# A minibinder against an ECF sigma-70 factor from Nocardia mexicana

The binder covers a largely helical surface of its target, where exposed hydrophobic side chains lie among charged and polar ones. The target is an RNA polymerase sigma-70 factor of the ECF subfamily from Nocardia mexicana, possibly a single domain of it, and the binder is a helical miniprotein of 63 residues. All structures and outcomes described here are computed, and none has been confirmed by experiment.

Target sequence: MIGDVRPARHPPISELVRQLDTAAAARGDRSALAKVLRIVHHLAVRYCRARAGSPPHPRFEPDRVAHEICLAVMAAFPGARDRGRALLATFYDIAADRVAAQKHWDTTPEPPRKSAGNDGPGRRLTTQPARPPAMTTALAALPPVQREILILRVAVGLSAAQTAVATGTTVNAIRFAQHRALANLEAQMFSGR

Starting binder sequence: MKKLFKLLKKYFDEDEIPQHAFQLLLYYLDGDESAKEEAEEAIKKFSKKSPEFKKEYEEVMNS

The two are predicted to dock like this:
């Protein structure tokens, strides 16, 4: 019986987050800091890529923004923790603000440089623009809160409890919003006779 | 596919199915054929952990 061959247990991101020793990291323990840094970077990359959408936006570079988020979180989280804020709340506040700020700059027509230097588009053919029409339309129709909850729950991989901590709300509010978001998504994807 | 989406939503709402399995299935249901093999593998792995899910999944796929 071989079916469940996960190598060496790579736990879900929600479990890795749960296992973080944020107190030791906030005190400067190097091993704890390294783990927090690694996990926060994973969260930031997933969030930025989900917010970049599909197709990619030429001026929104999700991996660069994720790096900036990670650095800002690592700088802010010890002081935020002293004030009683959870790491995930600090992460989400910074991530949402940085992505919103980047999209605001994207409405300003500034060509920063030549195409080869700034590139997602064409370099690797960011894969799959063909898939987005129905899903992109359905996600765009969601209220922003519902869309953010789906991003955190599905793309980032936080549990409902972790999502509640990140967004400063309750688990029940997350579950209701998620349920409504998925029902709306279902209706949009399968609307028909 | 609608019945499959409802089944996945049920298990995802209860935190039982892994997030990446649900994400891959959403991509497949939206028409991304490249996600199909990964989604089926993720479902197979989850079915071994949840006999209840396996039974419901087989019923949906056989209907």
């Amino acid at each position: 019986m071989i079916g469940d061959v996960r190598p060496a247990r790579h736990p879900p991101i929600s479990e890795l987050v749960r296992q973080l020793d944020t107190a030791a990291a906030a005190r400067g323990d190097r091993s704890a800091l390294a783990k927090v840094l690694r996990i926060v970077h994973h969260l930031a990359v997933r969030y930025c890529r989900a917010r970049a959408g599909s197709p990619p936006h030429p001026r929104f570079e999700p991996d660069r923004v994720a790096h900036e988020i990670c650095l800002a979180v690592m700088a802010a989280f010890p002081g935020a923790r002293d004030r009683g804020r959870a790491l995930l709340a600090t992460f989400y506040d910074i991530a949402a603000d940085r992505v919103a700020a980047q999209k605001h700059w994207d409405t300003t027509p500034e060509p920063p440089r030549k195409s080869a230097g700034n590139d997602g588009p064409g370099r690797r053919l960011t894969t799959q623009p063909a898939r987005p029409p129905a899903m992109t339309t359905a996600l765009a129709a969601l209220p922003p809160v519902q869309r953010e909850i789906l991003i955190l729950r599905v793309a980032v991989g936080l549990s409902a409890a972790q999502t509640a901590v990140a967004t400063g709300t309750t688990v029940n509010a997350i579950r209701f919003a998620q349920h409504r978001a998925l029902a709306n998504l279902e209706a949009q994807m399968f609307s028909g006779r | 596919m609608k019945k499959l989406f409802k089944l996945l939503k049920k298990y995802f709402d209860e935190d039982e199915i892994p997030q990446h399995a649900f994400q891959l299935l959403l991509y497949y249901l939206d028409g991304d054929e490249s996600a199909k093999e990964e989604a089926e593998e993720a479902i197979k792995k989850f079915s071994k952990k949840s006999p209840e899910f396996k039974k419901e999944y087989e019923e949906v796929m056989n209907s």

In the starting model, the binder's first helix lies along the target stretch from Q178 to F190, while its second helix reaches target M135, V154 and G157. Each mutant is made from the current lead, initially the starting binder, and is compared with it. Replacements are always in the binder and are carried forward only when a mutant becomes the current lead.

## The first helix and the patch around target F190

The first mutant combines K to R at position 2 with F to R at position 5, and it is predicted to weaken binding. In the current lead, binder K2 rests against target F190, and the ring of binder F5 lies on target L185, E186 and F190. The mutant cannot be placed reliably, so its contacts are unknown. A charged group on this mostly nonpolar patch is a plausible liability, although the two replacements are not separated here.

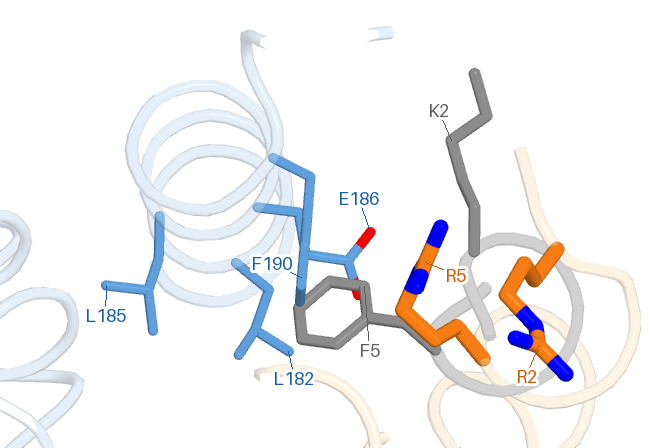
F to R at position 5 and K to R at position 2 near target L182, L185, E186 and F190, with old side chains in gray, new ones in orange and target residues in blue. Each close-up shows one of several predicted models, with close polar atoms joined by dashes; the text follows the consensus of the predictions, so the two can differ.

On its own, F to N at position 5 is expected to reduce affinity. Again the model finds no dependable binding arrangement. Asparagine is small and polar, and it probably cannot cover target L185 and F190 as the phenylalanine ring does.

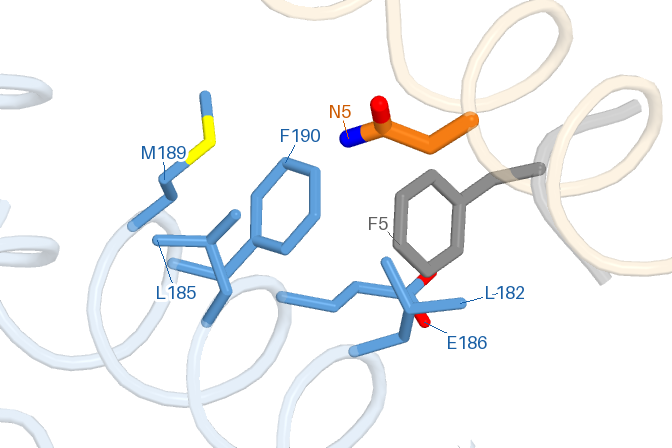
F to N at position 5, with target L182, L185, E186, M189 and F190.

With K to L at position 2 and D to H at position 32, predicted binding is essentially unchanged. The leucine keeps the lysine's contact with target F190 and also touches target E186, while neither residue at position 32 engages the target steadily. Binder L29 gains target M189, but binder F5 loses target L185. A positive charge at position 2 thus appears dispensable, and the current lead stays.

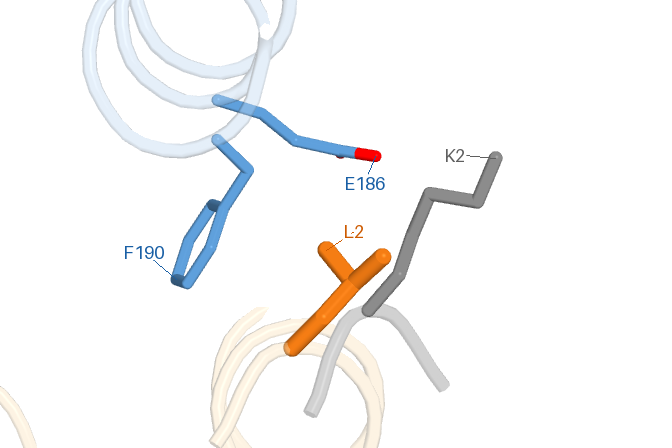
K to L at position 2, with target E186 and F190.

## The central surface around target V154 and L182

Replacing L with I at position 26 has no clear effect on predicted affinity. The leucine only grazes target M135 and L185, and the isoleucine makes similarly faint contact with target A155. In this pose the position contributes little packing, which may be why moving the branch of the side chain matters so little.

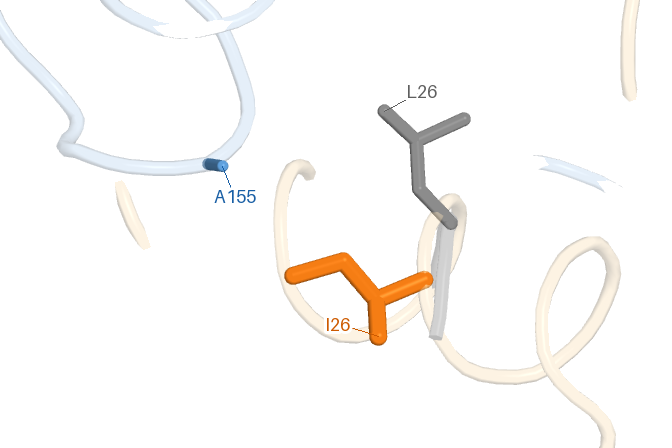
L to I at position 26 beside target A155, with the old binder superimposed on the new pose.

The mutant carrying K to R at position 9 and F to G at position 22 is neither a better nor a poorer predicted binder. Arginine preserves the lysine's packing against target L182 and its salt bridge to target E186, and it extends to target A183. Glycine gives up the ring's contact with target V154 and L182, leaving only a light touch on M135 and V154. Binder L25 and L29 meanwhile meet target M135 and M189, respectively, which may compensate for the missing ring.

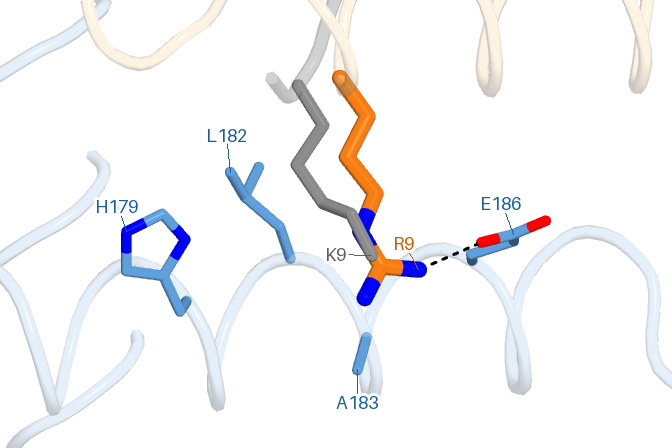
K to R at position 9, with target H179, L182, A183 and E186.

K to E at position 9, together with F to L at position 12, leaves predicted binding about where it is. The glutamate still lies against target L182, but it brings a like charge close to target E186 in place of a salt bridge. Binder F12 contacts target R153, V154 and Q178 and forms a backbone hydrogen bond to R153, whereas leucine only skims this area. The pose shifts: binder D13 pairs with target R153, and binder Q19 and Q23 hydrogen-bond to the backbone of target R153 and A155, respectively. Gains and losses may cancel.

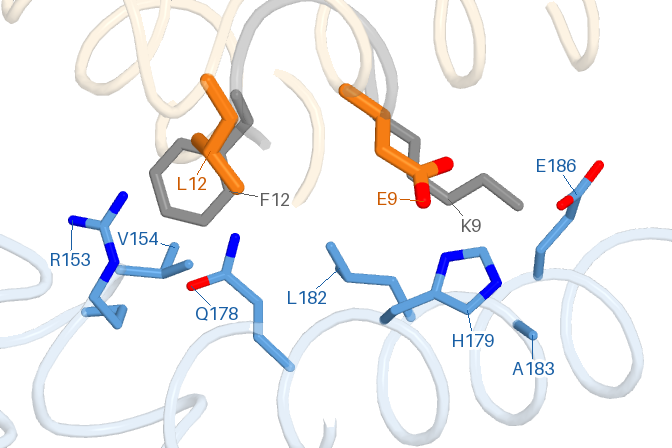
F to L at position 12 and K to E at position 9, with target R153, V154, Q178, L182 and E186 among the residues drawn.

Three replacements made together, D to Q at position 15, F to L at position 22 and D to G at position 30, are predicted to impair binding. In the current lead, binder D15 forms a salt bridge with target R153, binder F22 covers target V154 and L182, and binder D30 hydrogen-bonds to the backbone of target M135. The mutant has no trustworthy pose. Since an earlier mutant tolerates glycine at position 22, loss of the ring alone is an unconvincing explanation, and the polar contacts may matter too.

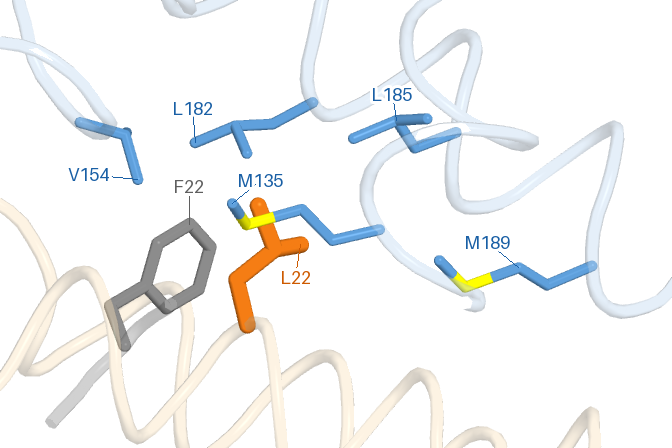
F to L at position 22, with target M135, V154, L182, L185 and M189.

The single replacement of F with I at position 12 is expected to enhance affinity. Isoleucine gives up the phenylalanine's close contacts and merely brushes target R153, V154, Q178 and L182. The binder settles differently, with its D13 forming a salt bridge to target R153 and its E16 forming one to target R18, although E16 also nears the like charge of target E15 and binder Q19 leaves target G157. The benefit probably comes from this repositioning. Leucine also shifts the pose, but without a net gain, perhaps because of the accompanying glutamate at position 9. This mutant becomes the current lead.

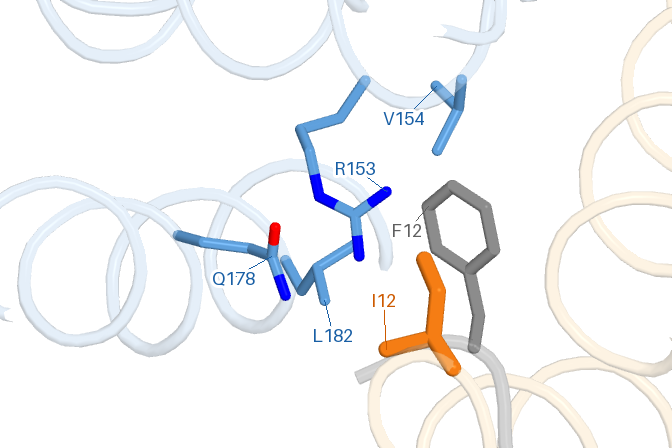
F to I at position 12, with target R153, V154, Q178 and L182.

## The first helix and the start of the second

Changing F to L at position 5 is predicted to weaken binding substantially. The phenylalanine still sits on target L185, E186 and F190 in the current lead, but the leucine mutant yields no credible complex. Hydrophobicity alone therefore seems insufficient here, and the breadth and flat shape of the ring are likely to count.

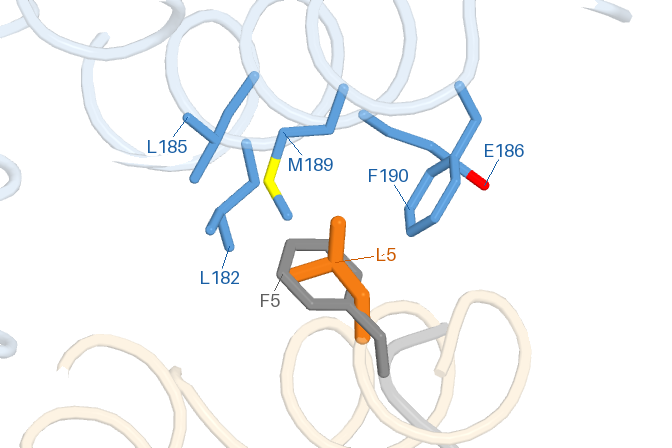
F to L at position 5, with target L182, L185, E186, M189 and F190.

E to D at position 16 gives a poorer predicted binder. The glutamate reaches target R18, while aspartate, with the same charge but one methylene fewer, makes no lasting contact with the target. Farther along the helix, binder L26 and L29 both lose target M189, although binder Q23 gains target A155. The shorter acid seems less able to hold this helix in its favored position.

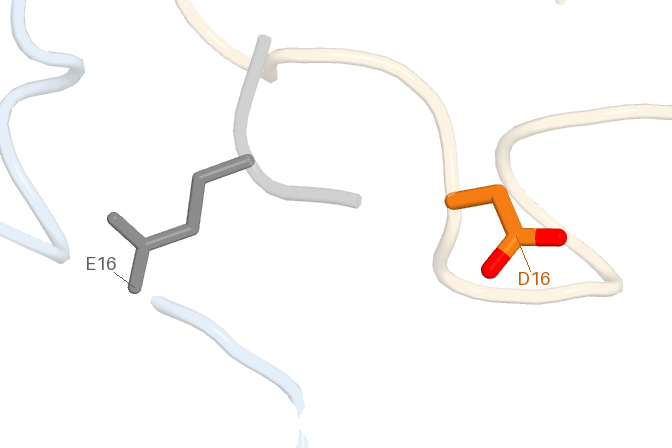
E to D at position 16, with the old binder superimposed on the new pose and no target residue near enough to be drawn.

Pairing K to R at position 2 with Q to H at position 19 is predicted to improve binding. Arginine stays against target F190 and adds a salt bridge to target E186. Histidine lies against target G157, replacing the glutamine's hydrogen bonds to target R153 and the backbone of L158, and binder E41 loses a salt bridge to target R9. The new charge pair or the fit of the ring against glycine could be responsible, and this comparison cannot distinguish them. Both replacements pass into the current lead.

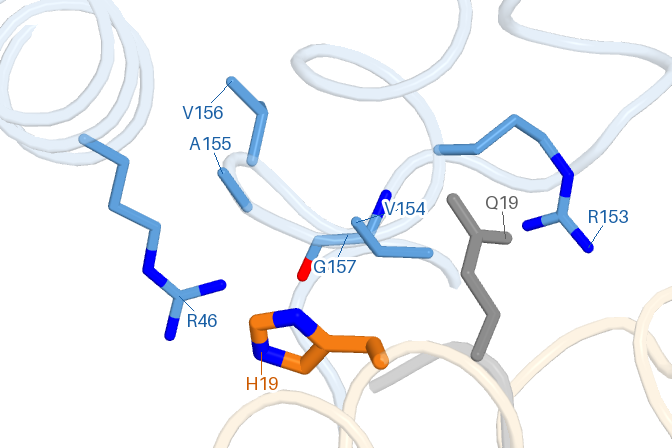
Q to H at position 19 near target R46 and R153 through G157, with the old binder superimposed on the new pose.

The next mutant has R to K at position 2, I to K at position 17 and P to A at position 18, and it is predicted to strengthen binding. The restored lysine keeps target F190 but lacks the arginine's salt bridge to E186, so that bridge appears inessential. Positions 17 and 18 make no steady target contact before or after. However, binder Q23 now meets target P7, and binder L24 meets target P7 and A8. Alanine generally favors helices and lysine suits an exposed site, so an indirect effect on the second helix is plausible, though no single replacement can be credited. The current lead takes all three.

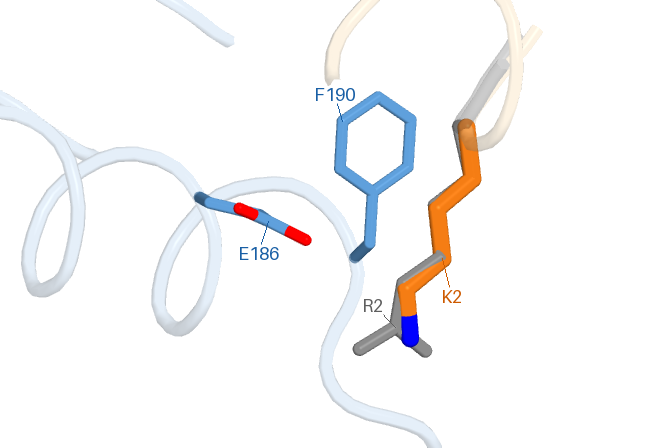
R to K at position 2, with target E186 and F190.

## The end of the second helix and target M135

Predicted affinity holds steady with L to M at position 26 and D to N at position 30. Binder L26 now lies against target M135, V154 and M189, and the flexible methionine keeps those same partners. Binder D30 contacts target P133 and M135 and hydrogen-bonds to the backbone of A134 and M135, while asparagine moves this bonding along to M135 and T136. Binder H20, L24 and Y27 gain contact with target H10 as binder Q23 and L24 release P7 and A8. These look like even exchanges, and the current lead is retained.

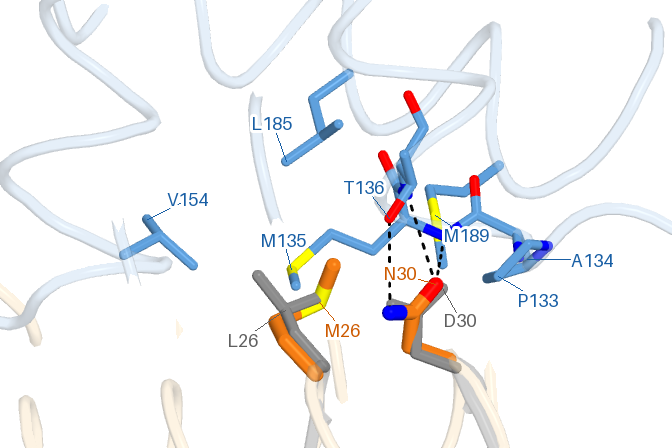
D to N at position 30 and L to M at position 26, with target P133 through T136, V154, L185 and M189.

Combining K to F at position 2, Y to I at position 27 and D to K at position 30 is expected to reduce affinity sharply. Binder Y27 spans target P7, M135 and A155 and hydrogen-bonds to the A155 backbone, which an isoleucine side chain cannot do. Lysine likewise cannot accept hydrogen bonds from the target backbone as D30 can, and phenylalanine changes the residue facing target F190. With the mutant's placement uncertain, any of these may contribute.

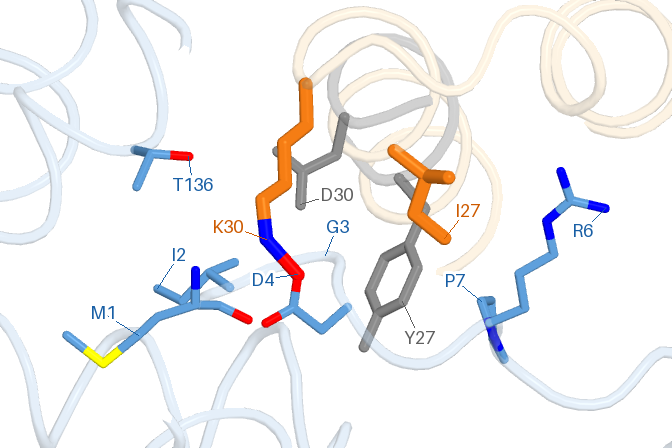
D to K at position 30 and Y to I at position 27, with target M1 through D4, R6, P7 and T136.

## The contacts near target R18 and F190

Made in the current lead, E to D at position 16 is predicted to impair binding. This time the aspartate keeps the salt bridge to target R18 and avoids the glutamate's close approach to target E15, so the contacts do not explain the result. Aspartate's lower preference for helices is one possibility that fits both backgrounds.

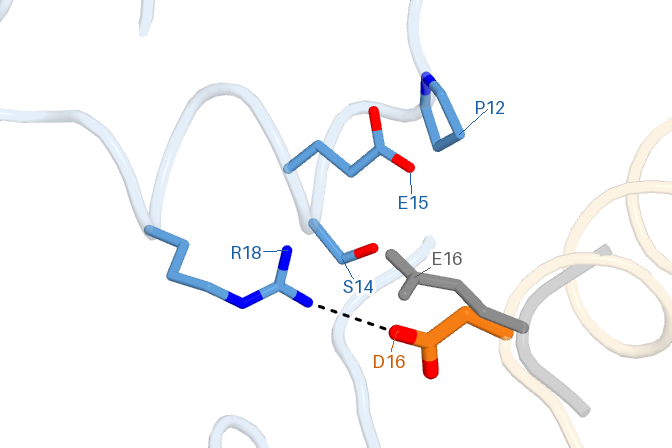
E to D at position 16, with target P12, S14, E15 and R18.

F to S at position 5 produces a much poorer predicted binder. No convincing pose emerges once the ring on target L185, E186 and F190 is gone. As with asparagine and leucine, the likely reason is that the replacement cannot reproduce phenylalanine's fit to this patch.

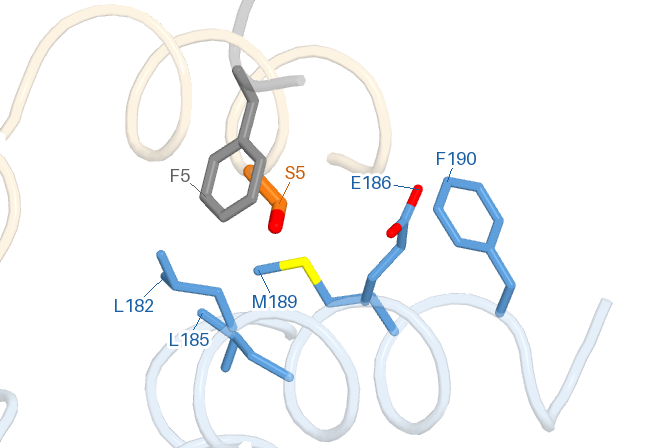
F to S at position 5, with target L182, L185, E186, M189 and F190.

The mutant with E to D at position 16, H to I at position 19 and H to S at position 20 is predicted to weaken binding greatly. The aspartate touches target P12 instead of pairing with R18. In the current lead, binder H19 hydrogen-bonds to target R153 and lies against R153 and G157, but isoleucine scarcely reaches R153. Serine loses the contact of binder H20 with target P12. As the pose shifts, binder D13 leaves target R175, and binder Q23 and L24 leave target P7. The aspartate is unfavorable by itself, and removing the histidines probably adds to the loss.

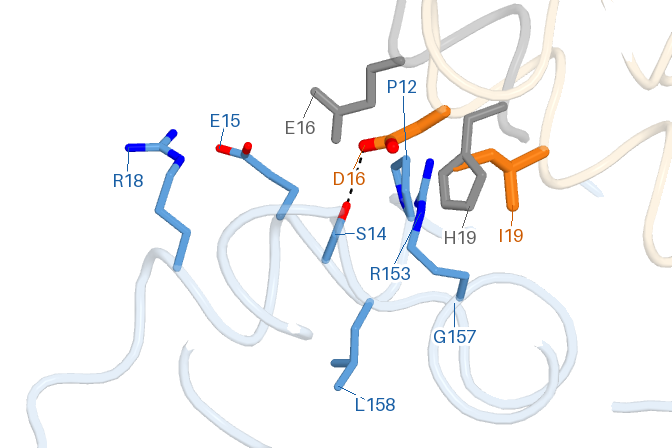
H to I at position 19 and E to D at position 16, with target P12, E15, R18, R153 and G157 among the residues drawn.

Together, F to Y at position 5, L to M at position 29 and A to L at position 35 are expected to reduce affinity by a wide margin. Tyrosine keeps the phenylalanine's partners, adds target M189 and hydrogen-bonds to the backbone of target L182. Methionine retains target M189 and reaches F190, position 35 trades a faint contact with target A8 for one with P7, and binder S34 gains a hydrogen bond to target R6. These added contacts do not account for the outcome. Burying the tyrosine hydroxyl or crowding the patch may be costly, but neither explanation is isolated.

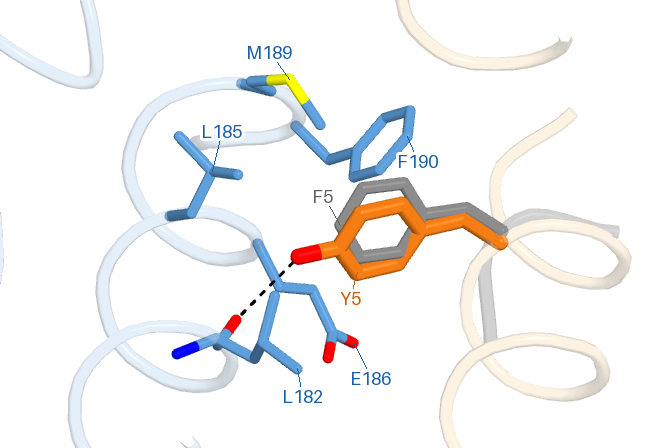
F to Y at position 5, with target L182, L185, E186, M189 and F190.

## The whole interface

The best design overall carries F to I at position 12, I to K at position 17, P to A at position 18 and Q to H at position 19, with the original lysine back at position 2. It is a far better predicted binder than the starting design, and its interface is modelled with confidence.

Final binder sequence: MKKLFKLLKKYIDEDEKAHHAFQLLLYYLDGDESAKEEAEEAIKKFSKKSPEFKKEYEEVMNS

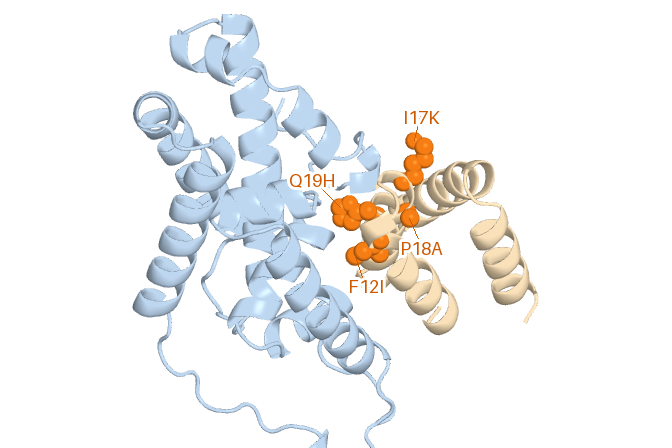
The final complex, with the target in pale blue, the binder in pale orange and side chains that differ from the start as orange spheres.

The predictions most clearly favor phenylalanine at binder position 5, against target L185, E186 and F190. Nearby, binder K6 and K9 pair with target E186, although positions 2 and 9 tolerate some variation. Isoleucine is preferred to phenylalanine at position 12, in a pose that lets binder D13 reach target R153.

Along the second helix, the favored design has glutamate at position 16 for target R18 and histidine at position 19 for target R153 and G157, supported by K17 and A18 away from the interface. Hydrophobic residues at binder positions 22, 26 and 29 cover target M135, V154, L182 and M189, with some latitude at 22 and 26. Binder Q23, L24 and Y27 meet the target around P7, and Q23 and Y27 also bond to the backbone at A155. Position 30 appears to suit a short hydrogen-bond acceptor, aspartate or asparagine, facing the target backbone around M135.

The predictions argue against replacing F5, even with leucine, and against shortening E16 to aspartate. They also suggest caution in removing the polar groups at positions 19, 20, 27 and 30, though that evidence comes only from combined replacements.